Designing a minibinder against a bacterial heptose phosphate adenylyltransferase

The target is D-glycero-beta-D-manno-heptose 1-phosphate adenylyltransferase, a bacterial enzyme that helps make a sugar precursor of lipopolysaccharide. The site spans loops, helices and strands, and mixes charged, polar and hydrophobic side chains.

Target sequence, possibly a single domain: MNKKILNIEELKEVLNIIRNKKNENQKIVFTNGCFDILHRGHVEYLQKAKELGDLLILGLNSDLSVKKLKGENRPINNEEDRAIVLSALECIDYITIFNEDTPFELIKIVKPDILVKGGDYKIENVVGREFAKETILIDFVDGYSTTKTIKNINKNINKNINN

Starting binder, 70 residues: DEKFYYDLGFDLAERYSLDEFLALDDDEFDALYRAHRERVGYEGPDDAASRRLARRRAGQLLAYREGSDQ

Here is the predicted structure of the unmutated complex.
């Protein structure tokens, strides 16, 4: 049984335990993402997020959430498979899948010390910012994306068909 | 209320980039808010404070969607 992958009720229990330990002031970091076809940019981002605190909780976008964001042909890997792959990363402590349109409600439950987002966001535009003590933006490593990986695979398939 | 505001954001993302959305004036946004409100039958408040919150939430959604390209 994978102890990193938690439903909402299990997450609430873990948060309660963490926060009631008198001799441990654990700093909780939260980020969300689709993480469909895992690549170097994902891993470096998550490692940097973990370094900001003591525990990293990942809000994993469900298949339905990803389809609303990226269209019907995504995700390539379903939410269970994505969660299992991500749970193998040393830097991730807990994973919770969410179905909502944004991570707003999940962040409200977590109330992280640090909320992390990637890219060129302006901090005032970060969903759930009001529930975190601090919001930090982390740049992605240039040149890596799931979209680019899919395009490269399709290019190779088309090359083989035309031969 | 949050569901309604984010659904408004998804609707606007079909027509506006984040930069275009942020450039709307108050009257333009208020018209879009009221049109969407009528379209989906939302019965929540339509005061200035509610429209400001809705605008902020829609902007957050547009930014969230643009940032999901990773």
């Amino acid at each position: 049984m994978n102890k990193k992958i938690l439903n909402i009720e299990e997450l609430k229990e873990v948060l309660n335990i963490i926060r009631n330990k008198k001799n441990e002031n654990q700093k909780i970091v939260f980020t969300n993402g689709c993480f469909d076809i895992l690549h170097r940019g994902h891993v470096e981002y998550l490692q940097k997020a973990k370094e900001l605190g003591d525990l990293l909780i990942l809000g994993l976008n469900s298949d339905l959430s990803v389809k609303k964001l990226k269209g019907e042909n995504r995700p390539i890997n379903n939410e269970e498979d994505r969660a299992i792959v991500l749970s193998a990363l040393e830097c991730i402590d807990y994973i919770t899948i969410f179905n909502e349109d944004t991570p707003f409600e999940l962040i409200k439950i977590v109330k992280p010390d640090i909320l992390v987002k990637g890219g060129d966001y302006k901090i005032e535009n970060v969903v759930g910012r009001e529930f975190a003590k601090e919001t930090i933006l982390i740049d992605f490593v240039d040149g890596y994306s799931t979209t680019k990986t899919i395009k490269n695979i399709n290019k190779n398939i088309n090359k083989n068909i035309n031969n | 209320d949050e569901k309604f505001y984010y659904d408004l954001g998804f609707d606007l993302a079909e027509r506006y980039s984040l930069d275009e959305f942020l450039a709307l004036d108050d009257d333009e946004f208020d018209a879009l808010y009221r049109a969407h409100r009528e379209r989906v039958g939302y019965e929540g408040p339509d005061d200035a404070a509610s429209r400001r919150l809705a605008r902020r939430r829609a902007g957050q959604l547009l930014a969230y969607r643009e940032g999901s390209d990773q």

All structures and binding effects here are computed estimates that still need testing by experiment. Each variant is made from the current lead, the best design so far, and compared with it.

The first variant is Y6W, in the binder's first helix. The starting design has no reliable pose, so Y6 has no assignable contacts. In short, predicted binding is far better, and Y6W is kept. W6 rests against the target's D101, T102, F104 and V127. The broad indole probably covers this partly hydrophobic patch well enough to anchor the binder.

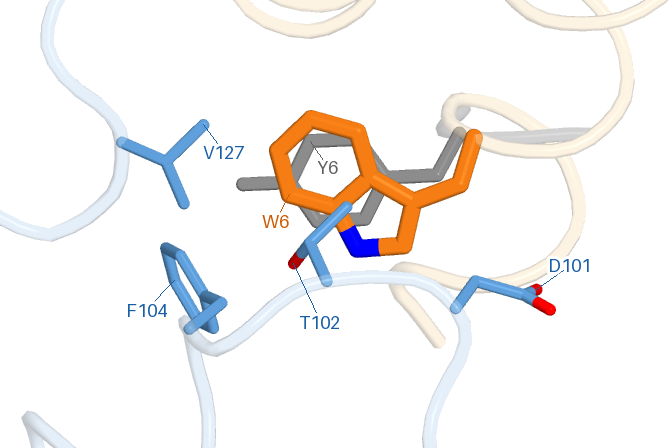
Y6W with target D101, T102, F104 and V127, showing the old side chain in gray, the new one in orange and target residues in blue. These views use one predicted model apiece and draw its polar contacts as dashes; the text counts only contacts that most of the models share.

K3T and F10E come together in the same helix. Binder K3 forms a salt bridge with target D101 near the like-charged K68, while F10 lies against target K68, L69 and D101. The pair is predicted to weaken binding greatly and is dropped. No dependable pose remains. Losing the bridge or replacing a ring with an acid beside D101 could each be responsible.

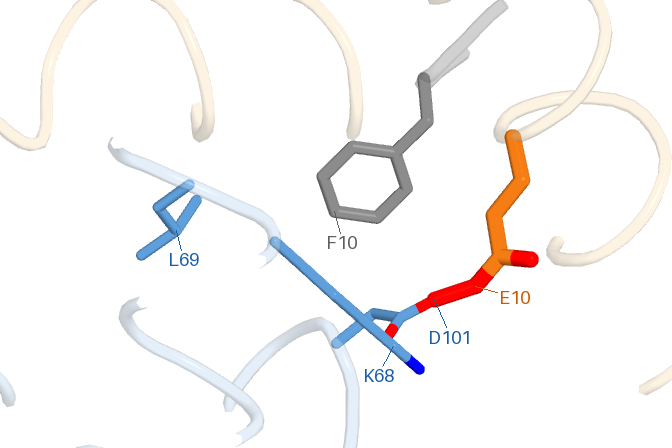
F10E with target K68, L69 and D101.

Q60E alters a residue in the binder's fourth helix that touches target N125. Adding it should make predicted binding tighter, and it joins the lead. E60 contacts both N125 and V127, and binder R56 gains a salt bridge with target E130. These gains seem to outweigh placing E60 near the negative charge of E130.

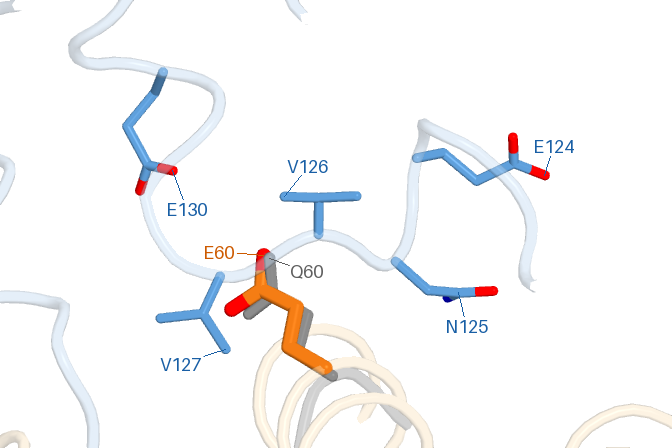
Q60E with target E124, N125, V126, V127 and E130.

The next variant combines L8F in the first helix with G67F in the fourth. Binder L8 has no persistent target contact, and G67 only grazes target Y121. The computed verdict is beneficial, and both are carried forward. F67 lies against target D120 and Y121, while F8 still makes no lasting contact. A ring filling the space beside Y121 is the likelier cause, though neither mutation is tested alone.

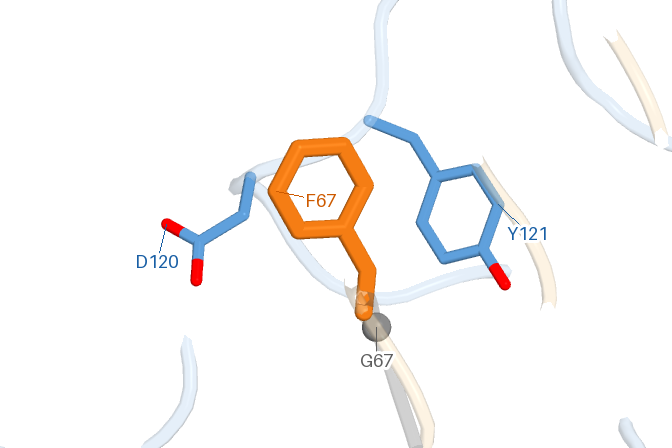
G67F with target D120 and Y121.

R65E reverses the charge of a fourth-helix residue that leans on target L69. The prediction is much worse binding, so R65 stays. E65 still touches L69, but binder A63 loses contact with target N125. The acid may shift the helix, although these contacts do little to explain so large a loss.

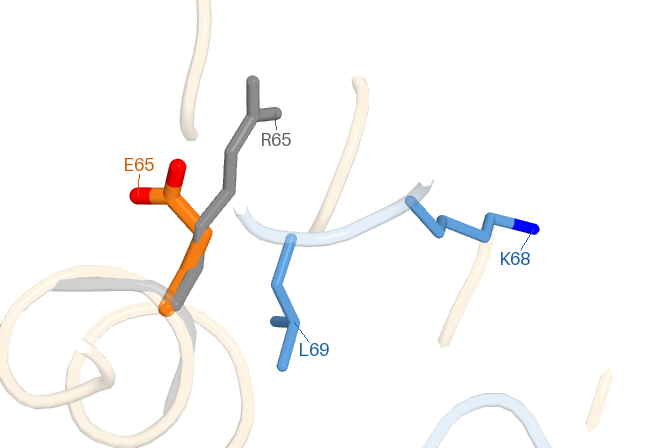
R65E with target K68 and L69.

E2V changes a residue at the start of the binder that rests on target F104. Predicted binding is about level with the current lead, and E2 is retained. V2 also touches F104, and binder W6 gains a hydrogen bond to target T102 without clear benefit. Either side chain apparently offers enough carbon surface for this contact.

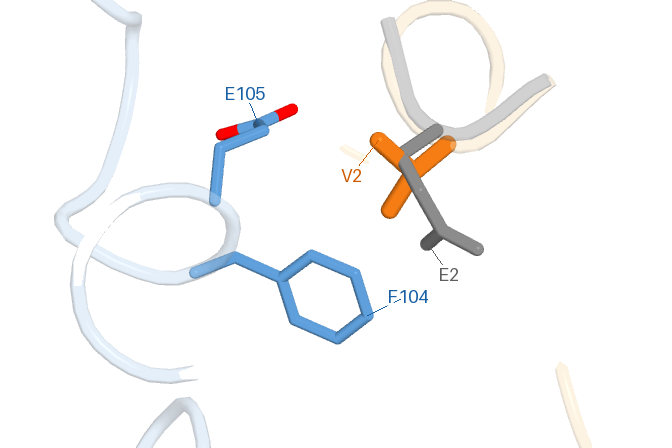
E2V with target F104 and E105.

F10L replaces the binder ring that sits against target K68 and D101 in the current lead. This should make modelled binding far weaker, and it is discarded. L10 keeps only the D101 contact, binder W6 loses its own contact with D101, and binder K3 moves away from K68. Hydrophobicity alone seems insufficient here: the ring's reach and flat face probably help seat the helix.

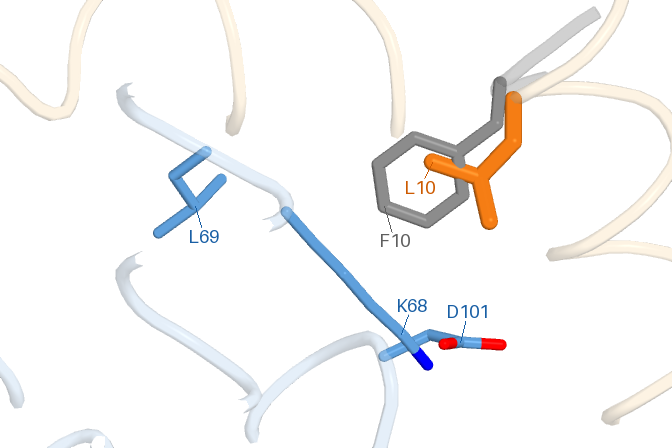
F10L with target K68, L69 and D101.

K3H is paired with L18Q in the second helix. Binder K3 has its salt bridge to target D101, and L18 just brushes target N125. The pair is computed to be detrimental and is set aside. H3 makes a hydrogen bond to D101 in place of the bridge, binder D7 no longer sits near D101, and Q18 remains peripheral. The lost charge pairing is a plausible cause, but L18Q may contribute.

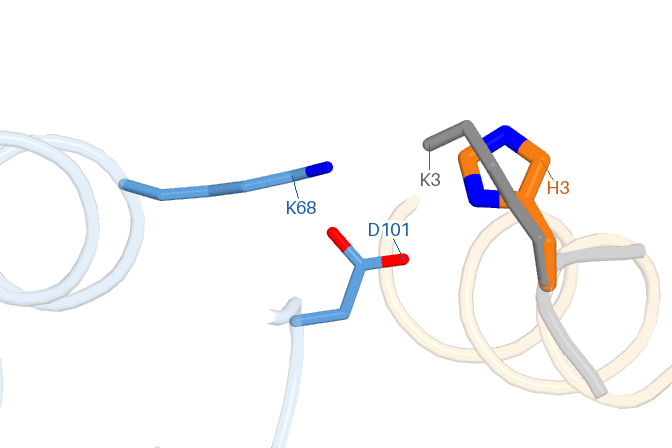
K3H with target K68 and D101.

R65L puts a hydrophobic side chain where the binder's arginine meets target L69. In brief, little change is predicted, and the lead stands. L65 preserves the contact. Taken with R65E, this suggests that position 65 needs no positive charge but tolerates an acid poorly.

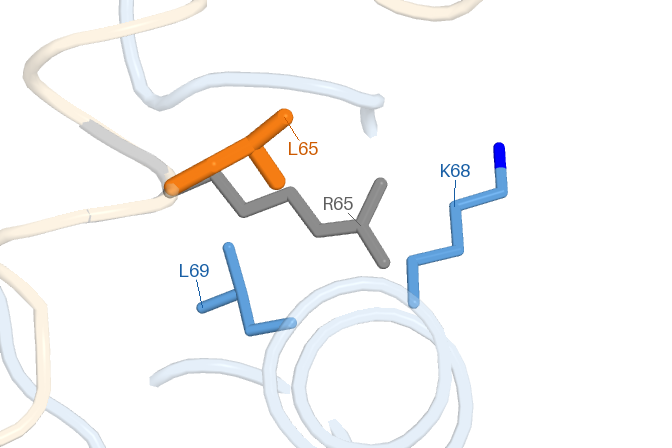
R65L with target K68 and L69.

W6F shrinks the binder ring that spans target D101, T102, F104 and V127. The prediction is weakened binding relative to the current lead, so W6 stays. F6 holds on to the other residues but no longer reaches D101. Since tyrosine also fares worse here, the patch appears to favor tryptophan's larger double ring.

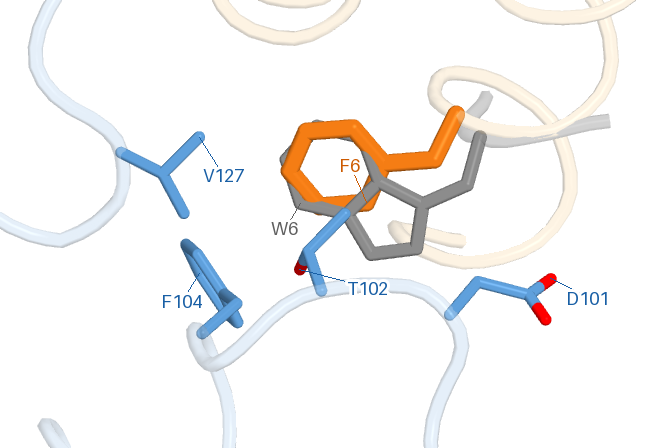
W6F with target D101, T102, F104 and V127.

D7R reverses a first-helix charge that sits close to the similarly acidic target D101. It should make no appreciable difference to predicted binding, and it is not adopted. R7 touches D101 and forms a salt bridge with it, but comes near the positive target K68, and binder K3 loses its own bridge. One charge pair seems simply to replace another.

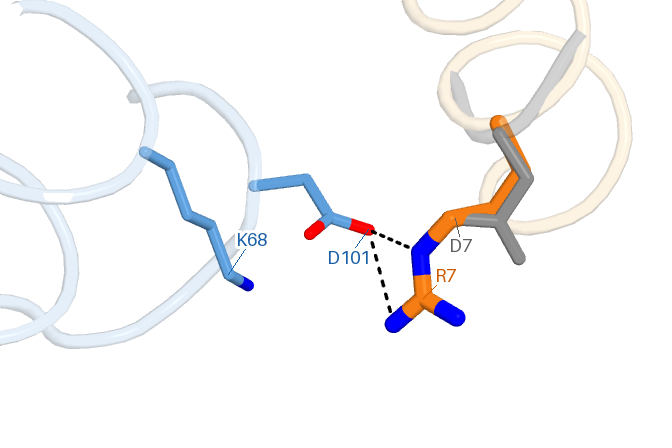
D7R with target K68 and D101.

E60N and F67D both change the fourth helix. Binder E60 contacts target N125 and V127 near E130, and F67 rests on target D120 and Y121. The computed verdict is strongly detrimental, and neither is kept. The binder no longer settles into a reliable pose. N60 may be too short, and D67 trades a ring for an acid that could repel D120, but their effects cannot be separated.

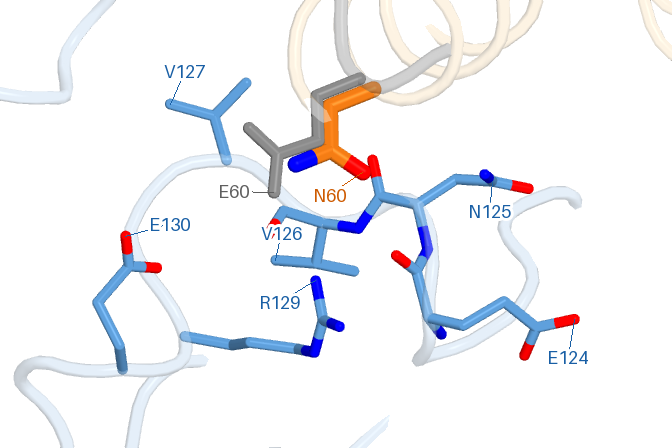
E60N, with the variant laid onto the earlier design's pose, beside target E124, N125, V126, V127, R129 and E130.

L22W enlarges a residue in the binder's second helix that only skims target N125. Binding is predicted to stay much the same, so L22 remains. W22 makes no more of that contact, suggesting that extra bulk gains little this far toward the edge.

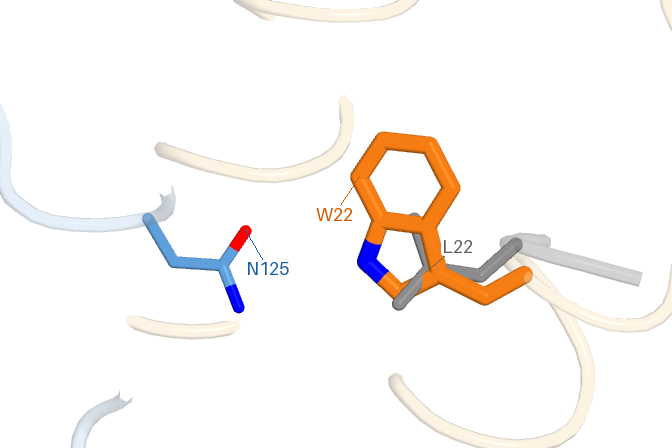
L22W with target N125.

Q70E changes the last residue of the binder's tail, which lightly touches target H39, H42, K70 and T146. Predicted binding improves on the current lead, and the mutation is adopted. E70 forms salt bridges with target K70 and R74, rests on S145, and hydrogen-bonds to the side chain and backbone of T147. Its own backbone bonds to H39 and H42.

Nearby, binder S68 gains a hydrogen bond to target K70, and binder D69 reaches target C34 and the F35 backbone, although binder A63 loses target N125. This basic, donor-rich pocket probably suits a carboxylate, as expected of an enzyme that handles phosphates, and seems to fix the tail in place.

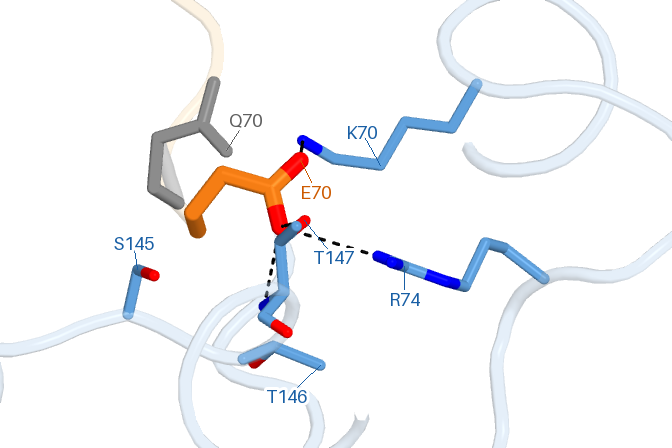
Q70E with target K70, R74, S145, T146 and T147.

E60Q restores the original glutamine where binder E60 touches target N125 and V127 near E130. This should make predicted binding much weaker, and E60 stays. Q60 keeps N125 and bonds to the target V126 backbone, but loses V127. Binder R56 also parts from target R129 and E130, losing its salt bridge, and binder S68 loses its bond to target K70. Together with Q60E, this suggests that the glutamate helps position R56.

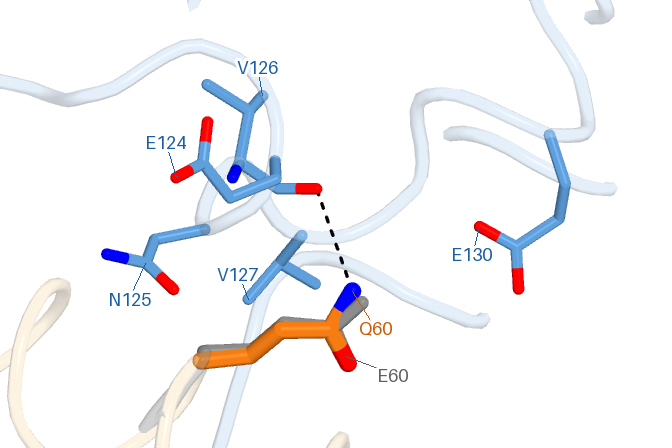
E60Q with target E124, N125, V126, V127 and E130.

S68N replaces the binder's tail serine, which hydrogen-bonds to target K70. The computed effect is detrimental, so S68 is retained. N68 makes only glancing contact with target C34, L69 and K70, and binder D69 loses hydrogen bonds to target H42 and K70. New links from binder E60 to target R129 and from binder E70 to the target T146 backbone do not compensate. The larger amide probably disturbs the tail's fit.

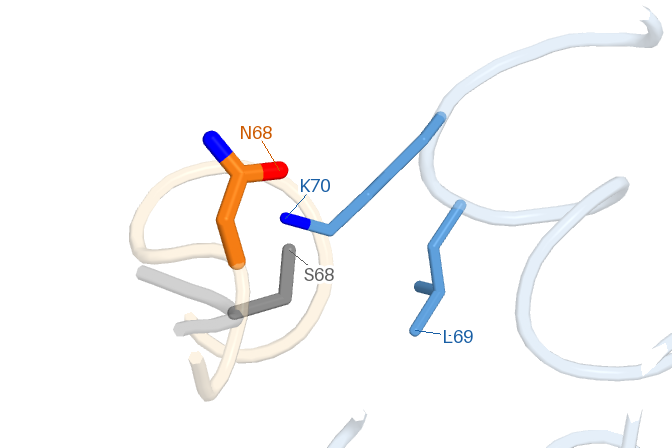
S68N with target L69 and K70.

The best design overall carries Y6W, L8F, Q60E, G67F and Q70E. It is predicted to bind far better than the start, and its interface is modelled with confidence.

Final binder: DEKFYWDFGFDLAERYSLDEFLALDDDEFDALYRAHRERVGYEGPDDAASRRLARRRAGELLAYREFSDE

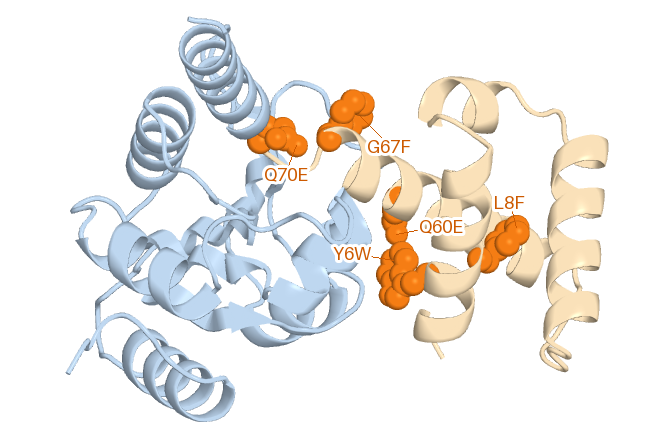
The whole final complex, with the target in pale blue, the binder in pale orange and side chains that differ from the start as orange spheres.

The predictions favor aromatic anchors on the binder's first helix: tryptophan at 6 across target D101, T102, F104 and V127, and phenylalanine at 10 against target K68 and D101. A single positive partner for D101, here binder K3, appears sufficient. On the fourth helix they favor glutamate at 60, with R56 and R57 bridging to target E130, and probably a ring at 67 against target D120 and Y121. Binder Y64, never varied, also contacts target N61, L69, T102 and P103. In the tail they favor a small serine at 68, beside the unvaried D69, and glutamate at 70 to pair with target K70 and R74.

The predictions argue against smaller side chains at binder positions 6 and 10, an acid at 65, and an amide at 60 or 68. Valine at 2, arginine at 7, tryptophan at 22 and leucine at 65 are tolerated but bring no predicted gain.